User: The target is the putative toxin-antitoxin system toxin component, PIN family, from Candidatus Beckwithbacteria.

Target sequence: MTKRLPRLVLDTNVYISAFLFGGNADKCLDLAREGEINLIISSEILLELAEKLSGKFFWTEKDIVKVIRRIGDLATMVQPKQKLECALAGKADYLVTGDKKHLLVLKSFQGIKIINPAELLAISS

Starting nanobody, numbered sequentially along the chain: EVQLVESGGGLVQAGESLRLSCAASGSISSARYVGWYRQPPGKQREGVAAINRLGINVYAESVKGRFAISKANAKNTVYLQMNSLRPEDTAVYYCKVEGPGGDYWGQGTQVTVSS

Computed backbone of the complex, before any changes:
């Protein structure tokens, strides 16, 4: 082991994209599955994910529980309720998001780099 | 290393059904995603239906209740049953497989739904 693993927060829409459509979002989760990153999540991100899967995408409770359990196996839980606060509380190196309008334009915030899934894959490969 | 060949497209009238098939040249049992995408005329490619890594069948809102995805691992084939077709379902439909060896796309099959 050389150094501590990068600590990342993914926003809810990255999880949704991963579990609905795969692609770069799911490949970002593979980094956690392969032990290349420490994935940080809060109960608020999990709750938002469950609510969207149920209300917008009409997933069954059984399928939502599968997803929540899988994320729970991959990620470290922290308390704060918002994505930026979650990244700060988890001492994240990166916030991975698709929010071009509000978050990606910041590029960084208090030492946290804000990037999209394609950018994460480019630096991790 | 995996080649995907779609079949079953064609011209149909609104309300009719089609079944698309995607034959893979190799095993798809280890794939973490198998699915169908479509590109309507003049628009970006969009996801239609998939079986995700947890084995959950997922659908775009516009096709849920009308389309059904399935796979037959023994035949290395993915299917898309499309019922109650509408003119807005007109598109080139692509099969995609995501797996340990990489991501693979088929060349597409045209589906045209006339009113």
């Amino acid at each position: 082991m050389t150094k501590r693993l990068p600590r990342l927060v993914l926003d809810t829409n990255v999880y949704i994209s991963a579990f609905l459509f795969g692609g770069n979002a799911d490949k970002c989760l593979d980094l956690a599955r392969e032990g290349e990153i420490n994935l940080i999540i809060s109960s608020e991100i999990l709750l938002e994910l469950a609510e969207k899967l149920s209300g917008k995408f009409f997933w069954t409770e059984k399928d939502i529980v599968k997803v929540i359990r899988r994320i729970g196996d991959l990620a470290t839980m922290v308390q704060p309720k918002q994505k930026l606060e979650c990244a700060l509380a988890g001492k994240a190196d990166y916030l991975v998001t698709g929010d071009k309008k509000h978050l990606l334009v910041l590029k960084s915030f208090q030492g946290i780099k804000i990037i999209n899934p394609a950018e994460l894959l480019a630096i991790s490969s | 290393e995996v080649q995907l060949v779609e079949s079953g497209g064609g011209l149909v009238q609104a309300g009719e059904s089609l079944r698309l098939s995607c034959a893979a040249s190799g095993s798809i049992s280890s794939a973490r995603y198998v699915g169908w995408y479509r590109q309507p005329p003049g628009k970006q490619r969009e996801g239609v239906a998939a079986i995700n890594r947890l084995g959950i069948n997922v659908y775009a809102e516009s096709v849920k209740g009308r389309f059904a995805i399935s796979k037959a691992n023994a035949k290395n084939t993915v299917y898309l049953q499309m019922n109650s077709l509408r003119p807005e379902d007109t598109a080139v439909y692509y099969c995609k497989v995501e797996g340990p060896g990489g991501d693979y796309w088929g060349q597409g099959t045209q589906v045209t739904v006339s009113s």

Reply: Every structure and binding outcome here is predicted rather than measured.

User: What happens if the binder takes arginine 32 to lysine, leucine 54 to proline, valine 58 to leucine and glutamate 98 to threonine?

Reply: On the target, Arg32 pairs with Asp30, Leu54 touches Phe19, Lys66 and Val67, Val58 touches Leu20 and Trp59, and Glu98 meets Gly22 and Gly23. Computed binding goes down, and no reliable pose emerges. Proline may distort the CDR2 loop, though its effect is not isolated.

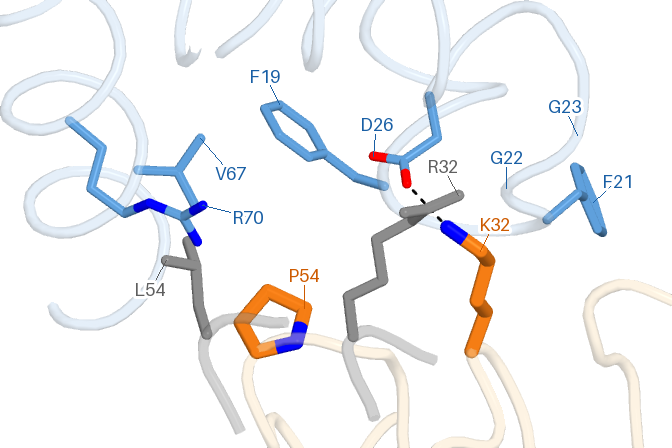
Leucine 54 to proline and arginine 32 to lysine near target Phe19, Asp26 and Val67, with old side chains gray, new ones orange and target residues blue. The close-ups each come from a single predicted structure, whose polar contacts are dashed; a bond that most other predictions lack is treated as absent in the text.

User: What about arginine 32 to serine, tyrosine 33 to histidine and asparagine 52 to phenylalanine?

Reply: Beside Arg32's salt bridge, Tyr33 hydrogen-bonds to the target backbone from Ala18 to Gly22, and Asn52 does so at Phe19. This variant is less likely to bind than the start, by the model. Its placement is uncertain, perhaps because several polar anchors change together.

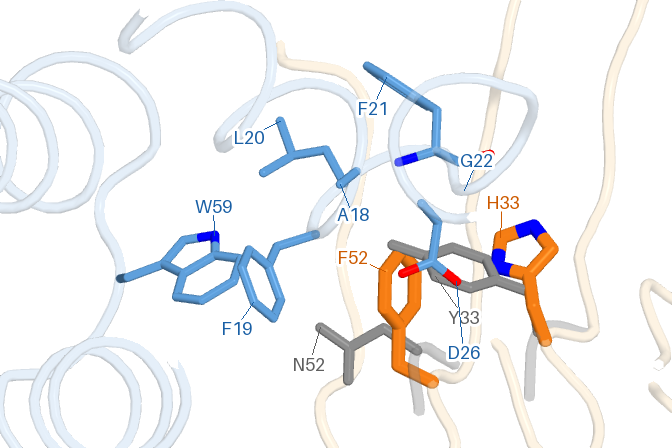
Tyrosine 33 to histidine and asparagine 52 to phenylalanine, overlaid on the starting pose near target Ala18 through Gly22.

User: And tyrosine 33 to leucine, leucine 54 to tyrosine and valine 58 to isoleucine?

Reply: All three original residues rest against the target's hydrophobic stretch from Phe19 to Phe21. The combination is predicted to weaken binding, so the start remains the current lead. There are no dependable new contacts to explain why.

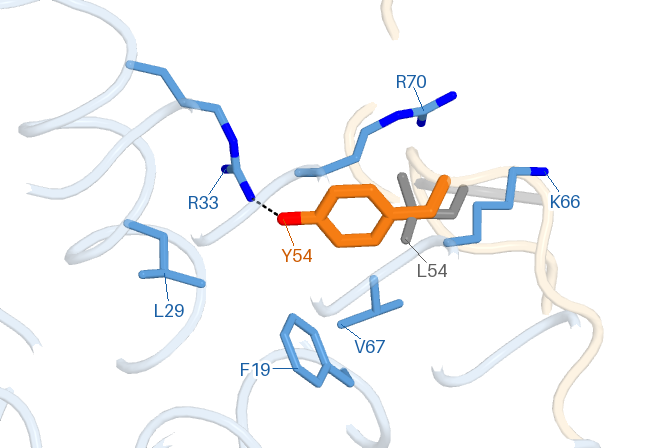
Leucine 54 to tyrosine among target Phe19, Arg33, Val67 and Arg70.

User: How about tyrosine 33 to serine, glycine 55 to aspartate, glycine 99 to leucine and glycine 101 to serine?

Reply: Only Tyr33 holds the target steadily, along Ala18 to Gly22. The variant is expected to be a weaker binder than the current lead. It has no settled pose, and serine may be too small to replace the ring's packing.

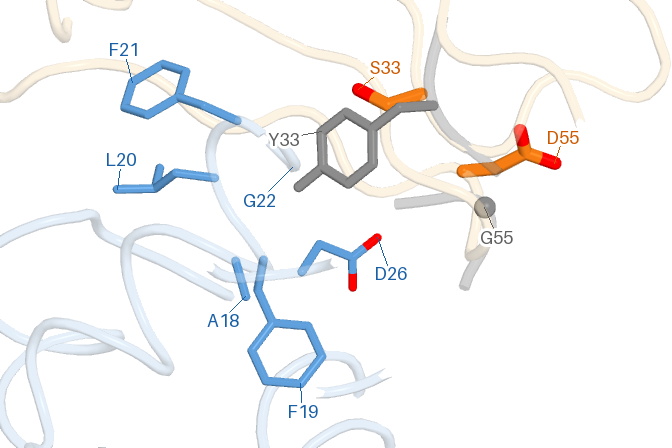
Tyrosine 33 to serine and glycine 55 to aspartate, with target Ala18 through Gly22.

User: What follows from asparagine 52 to tryptophan, arginine 53 to aspartate, leucine 54 to tyrosine and glutamate 98 to leucine?

Reply: Arg53 forms salt bridges with target Asp26 and Asp30, Asn52 and Leu54 contact target Phe19, and Glu98 meets the target's Gly22 and Gly23 loop. The set is predicted to be damaging, with no clear docking. An aspartate facing two target aspartates plausibly turns attraction into repulsion.

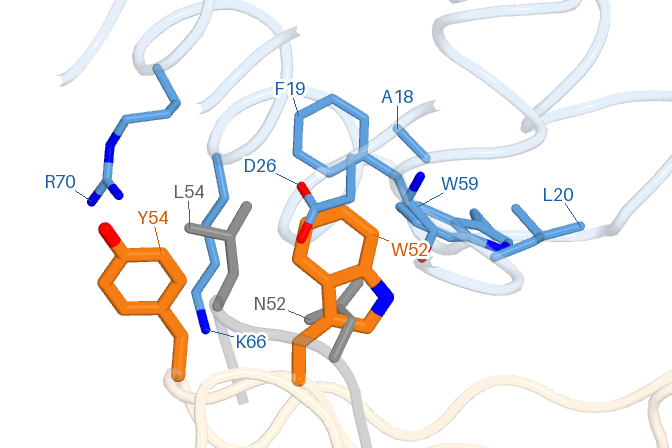
Leucine 54 to tyrosine and asparagine 52 to tryptophan, overlaid on the starting pose near target Phe19, Trp59 and Lys66.

User: What about tyrosine 33 to leucine with glutamate 98 to glutamine?

Reply: Tyr33 lies along target Ala18 to Gly22, while Glu98 bonds to the backbone of target Gly23, close to the like charge of Asp26. Computed binding goes up, and both substitutions enter the current lead.

Leu33 touches only target Phe21, and Gln98 hydrogen-bonds to the backbone at Phe21 and Gly23. Binder Arg32 gains packing against target Gly22 and Asp26, while binder Tyr37, Val58 and Asp103 each lose a contact. Removing a negative charge beside Asp26 may outweigh those losses, but neither substitution is tested alone.

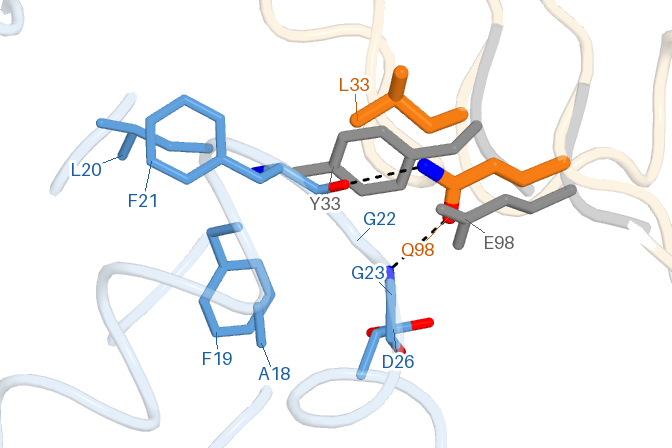
Tyrosine 33 to leucine and glutamate 98 to glutamine beside target Phe21, Gly23 and Asp26.

User: Next, leucine 54 to tyrosine, proline 100 to arginine and glycine 101 to serine?

Reply: Leu54 now sits against target Phe19, Lys66, Val67 and Arg70, and the other two make no lasting contact. These substitutions are predicted to strengthen binding greatly, and all three carry forward.

Tyr54 keeps most of that packing and a backbone hydrogen bond to Lys66, and adds a hydrogen bond to target Arg33. A ring with a polar tip seems suited to a hydrophobic patch with a charged rim. It cannot take sole credit, and it also appears in two earlier losing variants, so its partners probably matter.

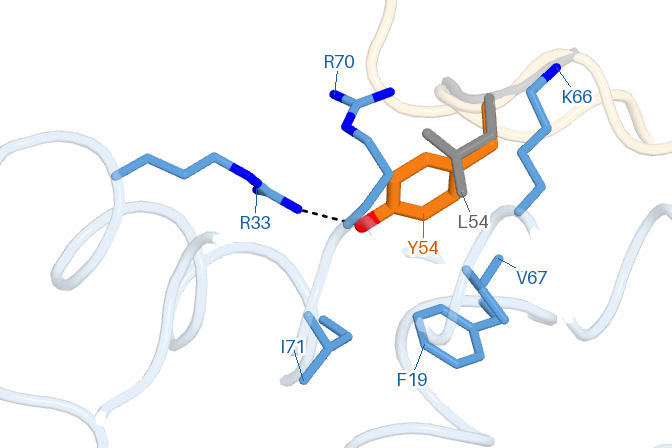
Leucine 54 to tyrosine with target Phe19, Arg33, Lys66, Val67 and Arg70.

User: And glycine 55 to aspartate, valine 58 to isoleucine, glycine 99 to leucine and arginine 100 to lysine?

Reply: Of these, only Val58 has steady contacts in the current lead, with target Leu20 and Trp59. By the model, this variant is more likely to bind, and it becomes the current lead.

Lys100 forms a salt bridge with target Glu34, Ile58 keeps only Leu20, Asp55 grazes target Lys66, and Leu99 finds no steady partner. Binder Ile56 also regains its contact with Lys66. The new charge pair is a plausible contributor among the four changes.

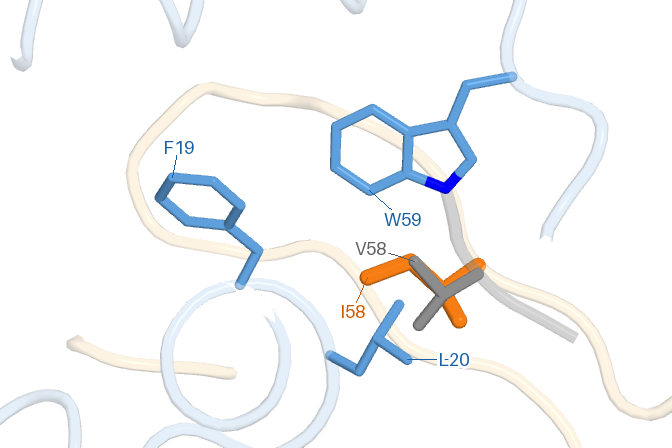
Valine 58 to isoleucine beside target Phe19, Leu20 and Trp59.

User: What about arginine 32 to phenylalanine, tyrosine 54 to arginine, isoleucine 56 to valine and isoleucine 58 to valine?

Reply: Arg32 pairs with target Asp26 and Asp30, Tyr54 covers the Phe19 patch, and the isoleucines together touch target Leu20, Trp59, Asp63 and Lys66. Computed binding drops sharply, leaving no trustworthy pose. Phenylalanine cannot form salt bridges, and Arg54 may be repelled by target Arg33 and Arg70.

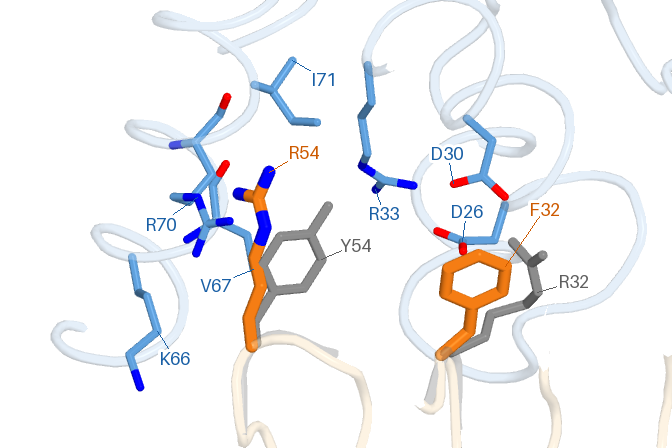
Arginine 32 to phenylalanine and tyrosine 54 to arginine, overlaid on the lead's pose near target Asp26, Asp30 and Arg70.

User: How do leucine 33 to tyrosine and isoleucine 56 to tyrosine fare?

Reply: Leu33 touches target Phe21, and Ile56 nestles against target Trp59, Asp63 and Lys66. A much weaker binder is expected, and its position is unresolved. Since the starting design accommodates Tyr33, crowding at position 56 is a reasonable suspect, though either ring could contribute.

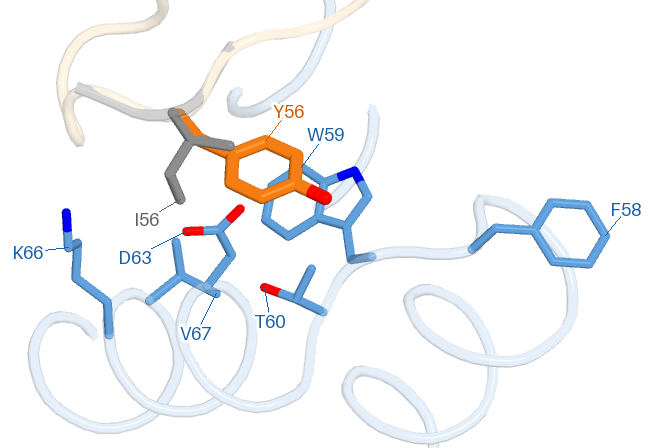
Isoleucine 56 to tyrosine, overlaid on the lead's pose near target Trp59, Asp63 and Lys66.

User: And arginine 53 to glutamate, tyrosine 54 to asparagine, isoleucine 56 to valine and lysine 100 to arginine?

Reply: Arg53 and Lys100 pair with the target's acidic Asp26, Asp30 and Glu34, while Tyr54 and Ile56 supply packing. This set is predicted to be severely damaging. No convincing complex forms, possibly because glutamate repels the aspartates while the smaller side chains bury less surface.

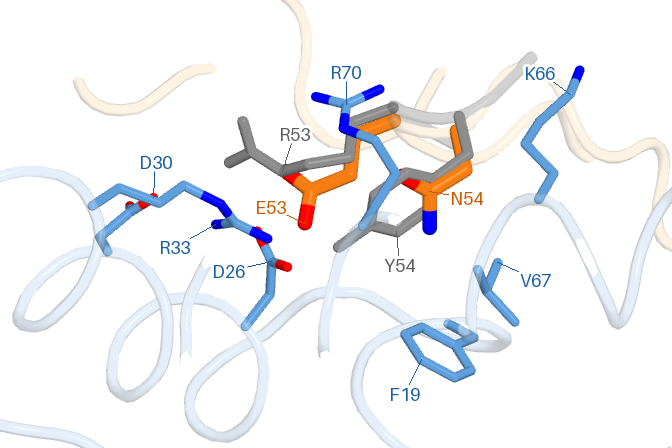
Tyrosine 54 to asparagine and arginine 53 to glutamate, overlaid on the lead's pose near target Phe19, Asp26 and Asp30.

User: What of leucine 33 to isoleucine, arginine 53 to tyrosine and isoleucine 56 to leucine?

Reply: Leu33 meets target Phe21, Arg53 the two target aspartates, and Ile56 the surface around target Trp59. The model makes this variant far less likely to bind and cannot place it reliably. Losing Arg53's charge is the simplest explanation, although altered branching at the other positions could also matter.

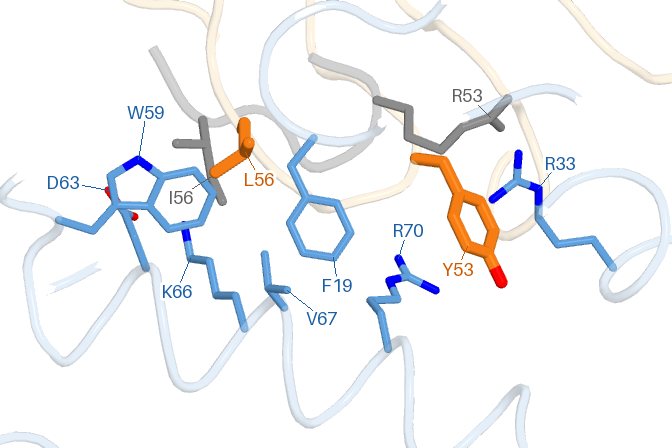
Isoleucine 56 to leucine and arginine 53 to tyrosine near target Arg33, Trp59 and Asp63.

User: Then arginine 53 to serine, tyrosine 54 to phenylalanine, isoleucine 58 to tyrosine and lysine 100 to arginine?

Reply: Arg53 and Lys100 make salt bridges, Tyr54 bonds to target Arg33, and Ile58 touches target Leu20. The substitutions are predicted to weaken binding greatly. Without a firm pose, the missing charge at 53 and missing hydroxyl at 54 are only candidate causes.

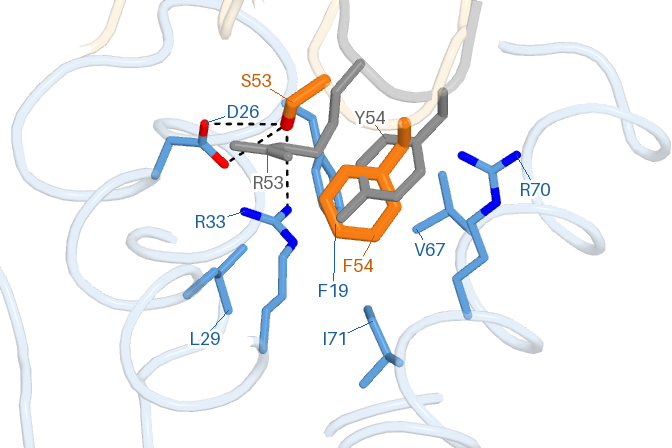
Tyrosine 54 to phenylalanine and arginine 53 to serine near target Phe19, Asp26 and Arg33.

User: What about arginine 53 to histidine, aspartate 55 to glutamate and isoleucine 58 to threonine?

Reply: Arg53 bridges target Asp26 and Asp30, Asp55 brushes target Lys66, and Ile58 rests on target Leu20. Computed binding goes down steeply.

His53 touches target Arg33 but makes neither salt bridge, binder Arg32 loses Asp26, and Glu55 has no steady partner. Thr58 adds a hydrogen bond to the Leu20 backbone and contact with target Trp59, while binder Tyr37 and Ala50 reach target Phe21. Those gains apparently cannot replace the lost charge pairs.

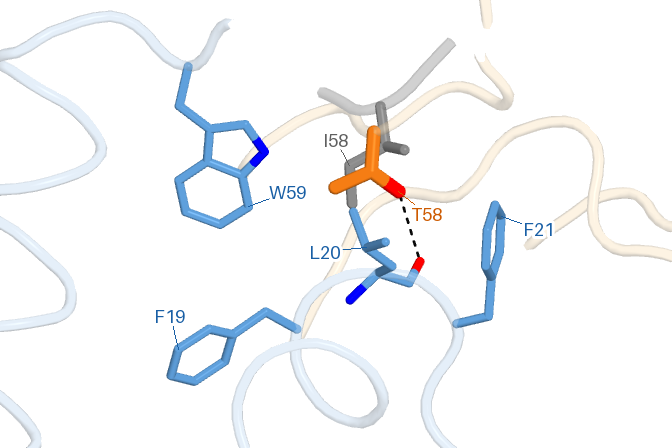
Isoleucine 58 to threonine with target Leu20, Phe21 and Trp59.

User: And tyrosine 54 to arginine, isoleucine 56 to lysine and isoleucine 58 to leucine?

Reply: The existing residues cover target Phe19, Leu20, Trp59 and Val67. This variant is expected to bind much more weakly than the current lead, and has no well-defined pose. Two positive charges probably sit poorly on a hydrophobic surface edged by target Lys66 and Arg70.

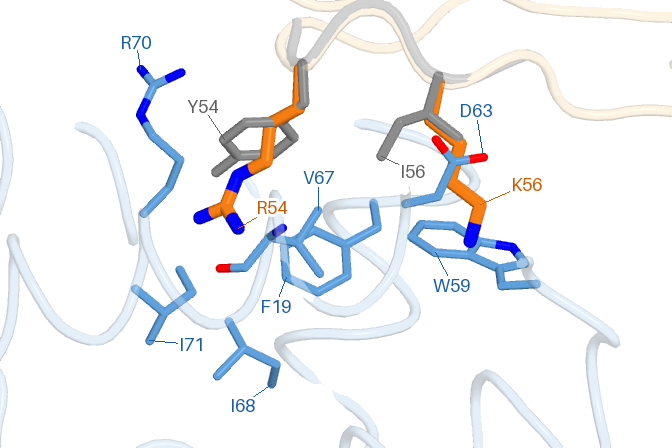
Tyrosine 54 to arginine and isoleucine 56 to lysine, overlaid on the lead's pose near target Phe19, Trp59 and Arg70.

User: How about serine 29 to alanine, serine 30 to asparagine, tyrosine 54 to aspartate and asparagine 57 to proline?

Reply: Only Tyr54 steadily engages the target, including Phe19 and Arg33. The combination is predicted to be damaging. Asp54 gains a salt bridge with target Arg70 and keeps Val67 and Lys66, but loses Phe19 and Arg33. The other three remain uninvolved, so matching the rim's charge may only partly compensate for the ring.

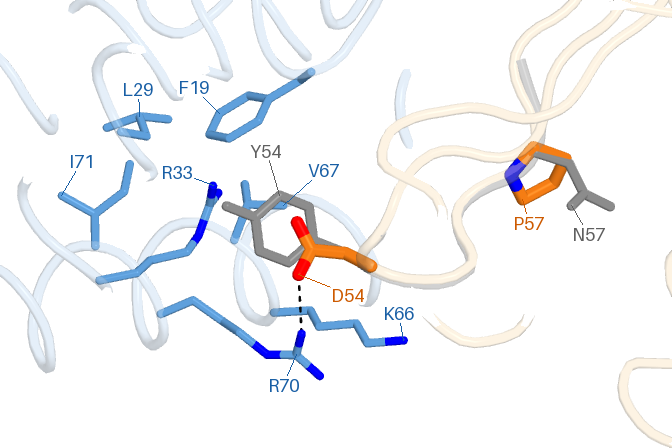
Tyrosine 54 to aspartate and asparagine 57 to proline, with target Phe19, Arg33 and Arg70.

User: What happens with arginine 53 to lysine and tyrosine 54 to leucine?

Reply: Arg53 pairs with both target aspartates and leans on target Arg33, to which Tyr54 hydrogen-bonds. Computed binding falls a long way. Lys53 keeps both salt bridges, but loses the Arg33 packing and approaches the like charge of target Arg70. Leu54 covers the hydrophobic patch without bonding to Arg33. Charge and hydrophobicity alone thus seem insufficient, though the two effects cannot be separated.

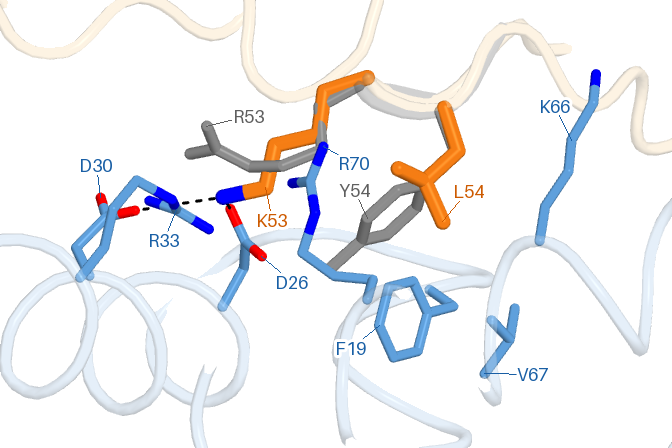
Tyrosine 54 to leucine and arginine 53 to lysine near target Asp26, Asp30, Arg33 and Arg70.

User: Which design is best overall, and what does this target want?

Reply: The best carries Leu33, Tyr54, Asp55, Ile58, Gln98, Leu99, Lys100 and Ser101, and is expected to be a far stronger binder than the start.

Final sequence: EVQLVESGGGLVQAGESLRLSCAASGSISSARLVGWYRQPPGKQREGVAAINRYDINIYAESVKGRFAISKANAKNTVYLQMNSLRPEDTAVYYCKVQLKSGDYWGQGTQVTVSS

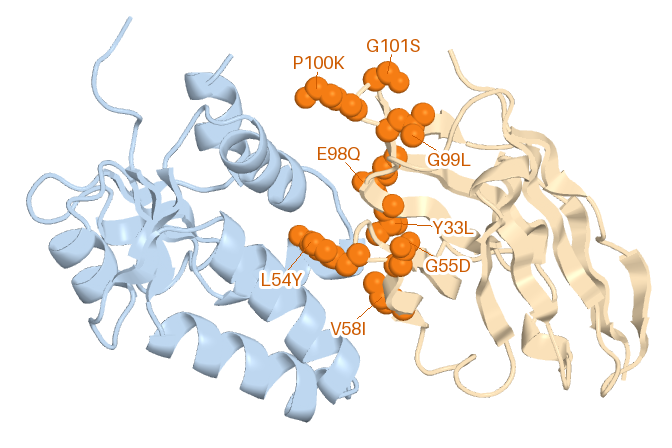
The final complex, with the target pale blue, the binder pale orange and side chains that differ from the start as orange spheres.

The predictions favor positive side chains along the target's acidic helix face: binder Arg32 and Arg53 against Asp26 and Asp30, and Lys100 against Glu34. For packing, they favor Tyr54 on target Phe19 and Val67, with a hydrogen bond to Arg33, and the aliphatic Leu33, Ile56 and Ile58 on target Phe21, Trp59 and Leu20, respectively. Neutral amides at binder Asn52 and Gln98 suit the exposed target backbone from Phe19 to Gly23.

They disfavor variants that replace binder Arg32, Arg53 or Tyr54, put positive charge at 54 or 56, or add bulky rings at 52, 56 or 58. Every variant combines substitutions, so these preferences for individual positions remain inferences.